# Nanobody replacements at the interface with restriction endonuclease subunit S

The target is restriction endonuclease subunit S: MEFSIAWEQRKVYEIADRFDNLRVPVAANLRVAGETPYYGANGIQDYVDGYTHDGEYVLVAEDGASDLKNYPVNYVNGRIWVNNHAHVLQGKNNIASNRFLSYAISLANIESVLVGGGRAKLNADVMMNLNIDLPTYKEQCRVAEYFSNLDNLITLHQREF

The starting binder is a nanobody, numbered sequentially along its chain: QWQLVESGGGLVQAGGSLRLSCTASGFTSNVVFVGWYRQTAGNEREWVAFIFRNGKTIYADSVKGRFTISRDNAKNTVYLQMNSLKPEDTAVYYCATLAVNKLGLYEYWGQGTPVTVSS

Here is the predicted structure of the unmutated complex.
Amino acid sequence: MEFSIAWEQRKVYEIADRFDNLRVPVAANLRVAGETPYYGANGIQDYVDGYTHDGEYVLVAEDGASDLKNYPVNYVNGRIWVNNHAHVLQGKNNIASNRFLSYAISLANIESVLVGGGRAKLNADVMMNLNIDLPTYKEQCRVAEYFSNLDNLITLHQREF
Amino acid sequence: QWQLVESGGGLVQAGGSLRLSCTASGFTSNVVFVGWYRQTAGNEREWVAFIFRNGKTIYADSVKGRFTISRDNAKNTVYLQMNSLKPEDTAVYYCATLAVNKLGLYEYWGQGTPVTVSS
Repeated sequence: MEFSIAWEQRKVYEIADRFDNLRVPVAANLRVAGETPYYGANGIQDYVDGYTHDGEYVLVAEDGASDLKNYPVNYVNGRIWVNNHAHVLQGKNNIASNRFLSYAISLANIESVLVGGGRAKLNADVMMNLNIDLPTYKEQCRVAEYFSNLDNLITLHQREF
Repeated sequence: QWQLVESGGGLVQAGGSLRLSCTASGFTSNVVFVGWYRQTAGNEREWVAFIFRNGKTIYADSVKGRFTISRDNAKNTVYLQMNSLKPEDTAVYYCATLAVNKLGLYEYWGQGTPVTVSS
């Protein structure tokens, strides 16, 4: 008996969809103030009127990540505005929980798949080919609930909201 | 069912080092993480360091850069190397694991190993 795991390894593209096509960058001086959180690579940068996405999503830094060991991943649910510095993922229904996916991606060794010696760039195709150890959907929901109740335990993706 | 046994605690001077060990016995392969908590008298247990099933490690801010968690799968053992110890690190250290299966989510705890860091 060891700590090794029997969960099935899956590629992100098998379990999630990408919604980057809806992203809209807006320069700070052109933004219209409002209540909608405006997201960049490392989290919320501003609050604006309007939105680009409405629903449950996982935001993963594309470029400009401030910490490669604690790679920026944000779980969101609601109306958000996303610029061109964060990828937008959504788990496929009953295959991948978005909360679990946010934790699993934040714990992935993303630094090892970046090209160019520490440039904080994660290309969409590289992200979609990350390996995720995936339990059943029900197990995912249980793990995600555990982490959500232990905010002091896991601070990798929720600290900067 | 999991059984966790900690060892390696003791008395050490500030600035010193200790290595804690946690040896596991059990038959589930559905481990989420193994790691360490600590508890001072009158306080809640606080997490210290975890190693996840894929080998990723995370550390509490208070120990980052000083403590290193590692594992030896052949020995079913997780280690906590504690360097540059401070009196604030004085606590009972617990090994813990989180597992999940079709029936539920399970926490398993060791009995604790005391660590005292003197000034």

All structures and outcomes here are computed predictions, not assay measurements.

## The binding loops

The first candidate carries Lys102Asp in CDR3, where the lysine's backbone hydrogen-bonds to target Glu139. True or false: it binds less well than the starting design.

Prediction: False; it binds better and becomes the reference, the design that later candidates build on and are compared with. The backbone of Asp102 bonds to target Arg142 instead. That may help, but its negative charge lies near that of target Glu139, so the contacts do not fully explain the gain.

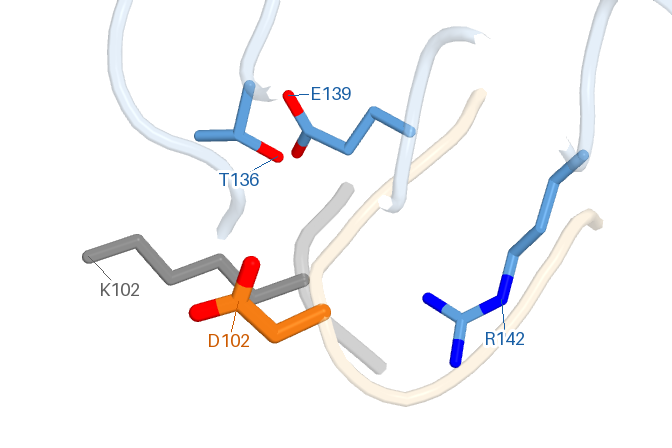
Lys102Asp, with the old side chain gray, the new one orange, and target Thr136, Glu139 and Arg142 blue. Only one of the repeated predictions is pictured each time, with dashes for its possible hydrogen bonds; some don't hold up in repeat predictions, and the text doesn't count them.

Binder Val32 in CDR1 rests against target Trp7, Val143 and Phe147, while Glu107 in CDR3 hydrogen-bonds to target Tyr146. Would Val32Tyr with Glu107Ile disrupt binding?

Prediction: Yes, severely, and no reliable bound arrangement emerges. Tyrosine may crowd the valine's hydrophobic site, and isoleucine's side chain cannot hydrogen-bond; either could be responsible.

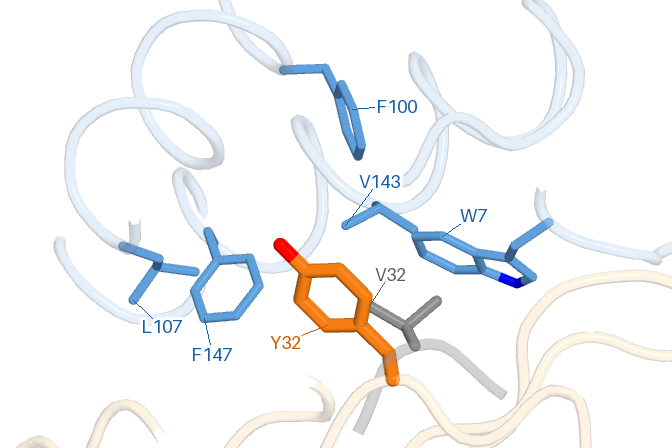
Val32Tyr among target residues including Trp7, Val143 and Phe147.

Lys56 in CDR2 bonds to the backbone of target Lys69 and touches target Leu107; binder Asp102 bonds through its backbone to target Arg142. Would you expect Lys56Phe with Asp102Trp to loosen the binder's hold?

Prediction: Yes, greatly. The binder's placement becomes uncertain. Two bulky aromatics may fit poorly where charged residues sat, though their effects cannot be separated.

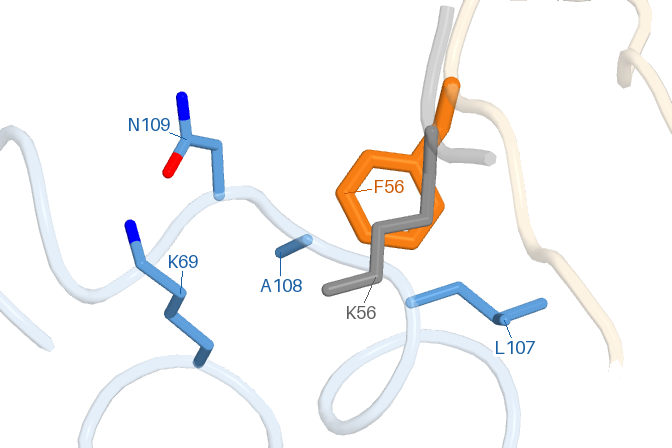
Lys56Phe beside target Lys69, Leu107, Ala108 and Asn109.

Phe50 in CDR2 lies against target Leu153, and Gly104 in CDR3 only grazes target Arg142. True or false: with Phe50Trp and Gly104Glu, binding falls below that of the reference.

Prediction: False; binding improves, and both replacements enter the reference. The binder shifts, with Trp50 meeting target Leu150 and Ile154, while binder Glu104 makes little contact. The larger ring plausibly covers this hydrophobic helix surface better, but neither replacement is tested alone.

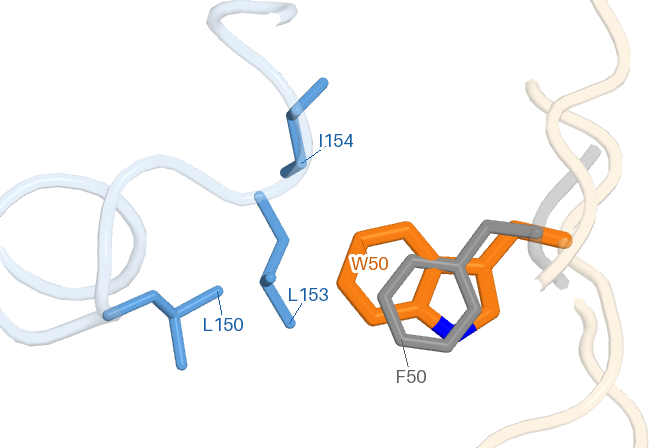
Phe50Trp beside target Leu150, Leu153 and Ile154.

## Around target Trp7 and Glu139

Asn30 in CDR1 touches target Trp7 and hydrogen-bonds to target Glu139. Would Asn30Phe disrupt binding?

Prediction: Yes, badly, leaving no dependable model of the complex. Phenylalanine lacks the amide's hydrogen-bonding ability and may be too large for this spot.

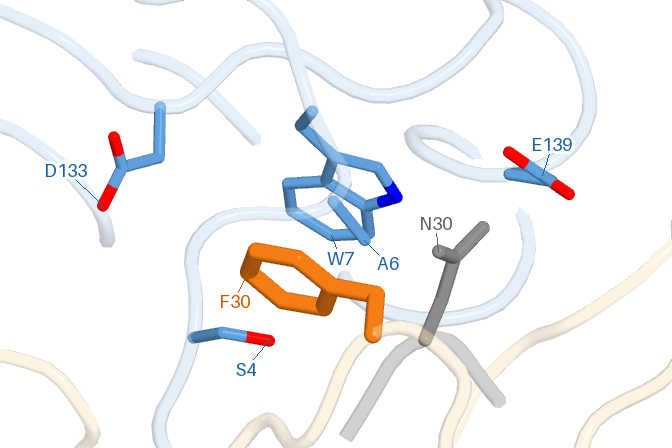
Asn30Phe near target Ala6, Trp7 and Glu139.

Arg53 in CDR2 engages three target residues, forming a salt bridge with Asp133, touching Trp7 and bonding to the backbone of Ser4. Binder Asp102 now bonds to target Thr136 and Arg142. Would you expect Arg53Asp with Asp102Gly to loosen the hold?

Prediction: Yes, by a wide margin, and the binder cannot be placed with confidence. Putting an acid opposite target Asp133 probably turns attraction into repulsion, although the glycine may contribute too.

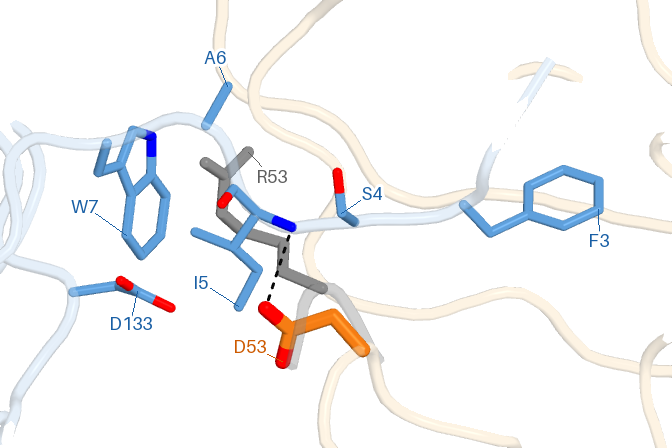
Arg53Asp near target Ser4, Trp7 and Asp133.

Asn30Thr alters the binder residue contacting target Trp7 and Glu139, and Asp102Arg reverses a binder charge beside that same glutamate. True or false: together they weaken binding.

Prediction: True, and substantially. In a shifted complex, binder Thr30 still touches target Trp7 but bonds to the backbone of target Ile5 instead of Glu139. Binder Arg102 reaches that glutamate through its backbone, without a salt bridge, and binder Val100 loses target Arg142 and Val143. The rearrangement may cost more than the opposite charges return.

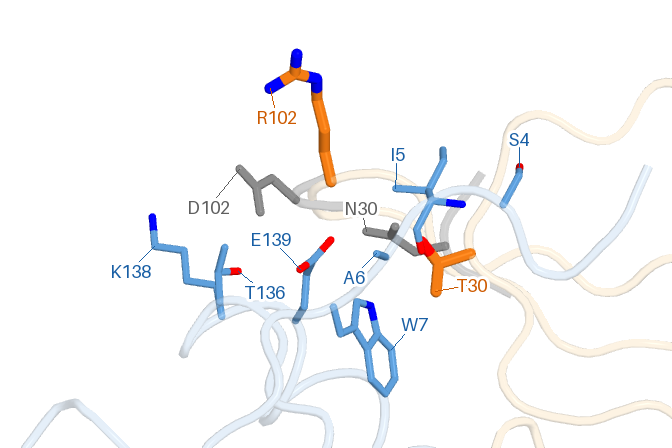
Asn30Thr and Asp102Arg with target Ile5, Trp7, Thr136 and Glu139.

## Along the target helix bearing Tyr146 and Phe147

Phe52 in CDR2 contacts target Leu107 and Phe147; Val100 in CDR3 contacts target Glu139, Arg142 and Val143. Would Phe52Tyr with Val100Phe disrupt binding?

Prediction: Yes, binding weakens. The binder moves, and its Phe100 adds contact with target Trp7, but its Tyr52 loses target Phe147 and its Asp102 no longer bonds to target Arg142. Extra bulk at either site may unsettle the fit.

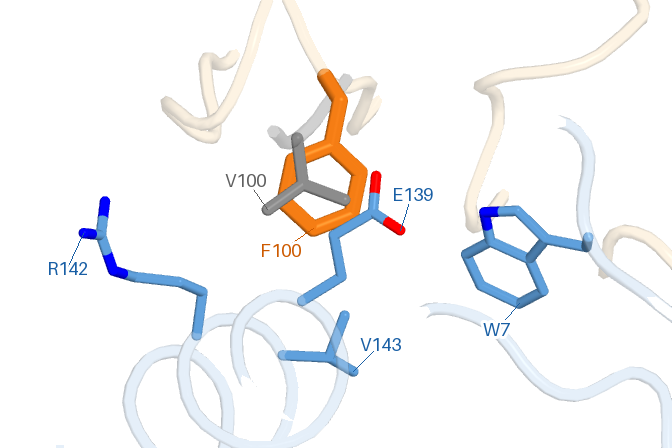
Val100Phe with target Trp7, Glu139, Arg142 and Val143.

Binder Glu107 hydrogen-bonds to target Tyr146. Would you expect Glu107Asp to loosen the hold?

Prediction: Yes, it loosens. Binder Asp107 makes no lasting contact with the target. It keeps the charge but is one carbon shorter, so reach appears to matter.

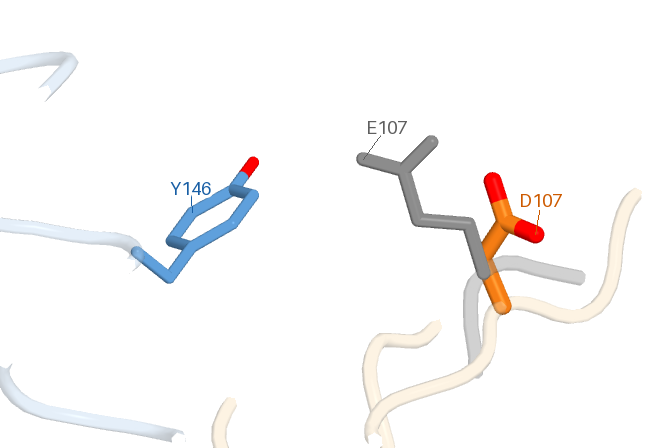
Glu107Asp beside target Tyr146.

Ser29 in CDR1 just brushes target Ser4, while binder Val100 sits against target Glu139, Arg142 and Val143. True or false: with Ser29Phe and Val100Tyr, the candidate binds less well than the reference.

Prediction: True, far less well. There is no trustworthy bound structure to inspect, so crowding by either new ring is only a possible explanation.

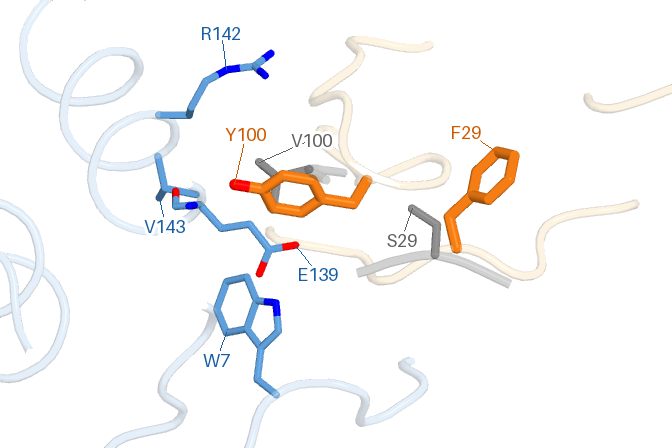
Val100Tyr and Ser29Phe with target Trp7, Glu139, Arg142 and Val143.

Trp50Phe shrinks the binder ring on target Leu150 and Ile154, and Val100Phe enlarges the side chain on target Glu139, Arg142 and Val143. Would this pair disrupt binding?

Prediction: Yes, binding is weaker. The binder shifts: its Phe50 returns to target Leu153, its Phe100 trades target Arg142 for Trp7, and its Val32 loses target Phe147. Every candidate with an aromatic at binder position 100 has fared worse, suggesting limited room, though each also carries another replacement.

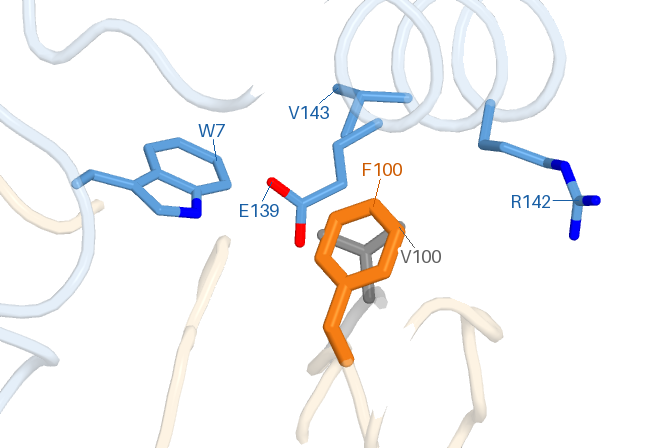
Val100Phe amid target Trp7, Glu139, Arg142 and Val143.

Binder Val32 nestles among target Trp7, Val143 and Phe147. Would you expect Val32Thr to loosen the hold?

Prediction: Yes, sharply, with no convincing placement on the target. Threonine has nearly valine's shape but swaps a methyl for a hydroxyl, which is probably costly to bury. Together with the Val32Tyr candidate, this suggests a site suited to a small, nonpolar side chain.

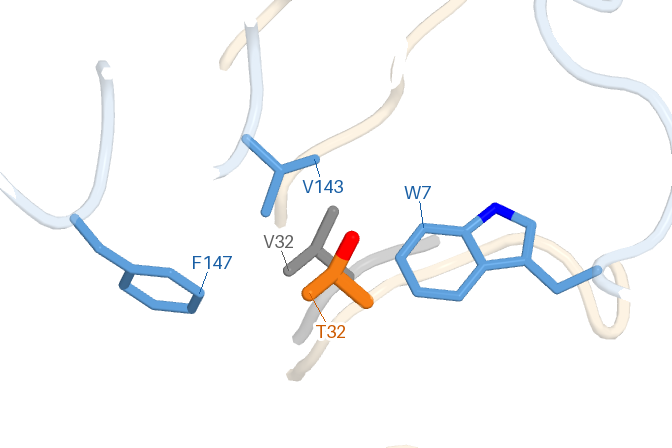
Val32Thr among target Trp7, Val143 and Phe147.

Binder Phe52 spans target Leu107 and Phe147. True or false: Phe52Leu binds less well than the reference.

Prediction: True, by a large margin. Binder Leu52 keeps only target Leu107. Binder Phe33 also loses target Phe147, and binder Arg53 loses its salt bridge, so the ring may support its neighbours' contacts as well as its own.

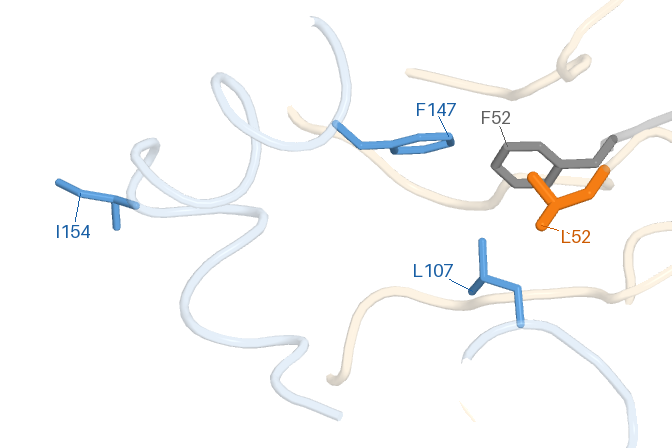
Phe52Leu with target Leu107, Phe147 and Ile154.

Phe52Val replaces that same ring, while Leu98Val shortens a CDR3 side chain resting on target Tyr146. Would the two disrupt binding?

Prediction: Yes, binding declines. Binder Val98 retains target Tyr146 and binder Val52 retains target Leu107, but neither Val52 nor binder Phe33 reaches target Phe147. Tyrosine, leucine and valine at position 52 all lose that contact, a likely shared weakness. The contacts do not clearly explain why this pair suffers less than Phe52Leu.

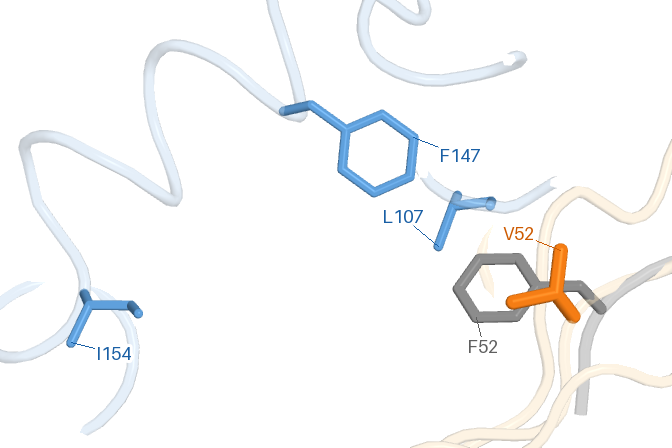
Phe52Val with target Leu107, Phe147 and Ile154.

## CDR3 beside target Arg142

The backbone of binder Leu103 bonds to target Arg142, which binder Glu104 scarcely contacts. Would you expect Leu103Gly with Glu104Gly to loosen the hold?

Prediction: No, it tightens greatly, and this candidate becomes the reference. The backbone of binder Gly103 bonds to both target Glu139 and Arg142. Binder Asp102 no longer sits close to the like-charged glutamate, though binder Val100 gives up target Arg142 and Val143. The flexible glycines may let the loop settle against the helix; the credit belongs to the pair.

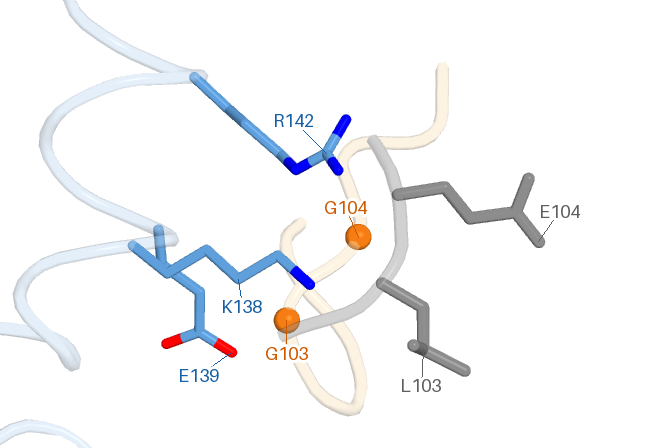
Leu103Gly and Glu104Gly with target Lys138, Glu139 and Arg142.

## The whole interface

The best candidate overall carries Phe50Trp, Lys102Asp and Leu103Gly, with position 104 back to glycine. Its interface is confidently modelled, and it is predicted to bind far better than the starting design.

Its sequence is: QWQLVESGGGLVQAGGSLRLSCTASGFTSNVVFVGWYRQTAGNEREWVAWIFRNGKTIYADSVKGRFTISRDNAKNTVYLQMNSLKPEDTAVYYCATLAVNDGGLYEYWGQGTPVTVSS

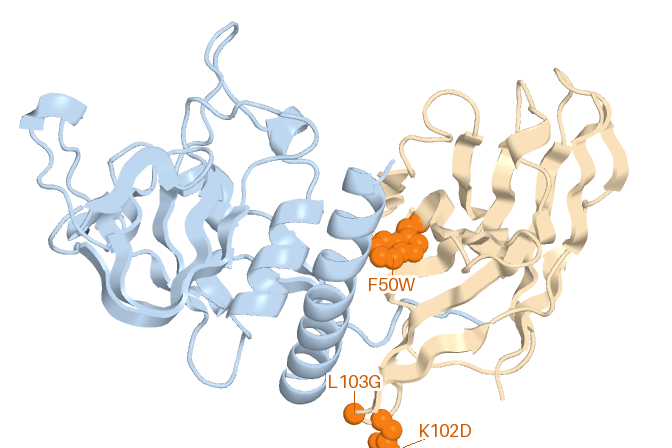
The whole final complex, with the target pale blue, the binder pale orange and side chains that differ from the start as orange spheres.

The predictions favor a closely fitted hydrophobic centre on the binder: small, nonpolar Val32 among target Trp7, Val143 and Phe147, with the rings of binder Phe33 and Phe52 also on that phenylalanine. Tryptophan probably suits binder position 50, extending the patch to target Leu150 and Ile154.

Around this centre, they favor keeping binder Arg53 opposite target Asp133, binder Asn30 beside target Trp7, and binder Glu107 long enough to reach target Tyr146. CDR3 does best with Asp102 followed by two glycines, presenting its backbone to target Glu139 and Arg142.

They disfavor polarity at binder position 32, a large ring at 30, a shorter acid at 107 and replacement of Phe52. Paired replacements also argue, less certainly, against aromatics at 29, 32, 56, 100 and 102, and against an acid at 53.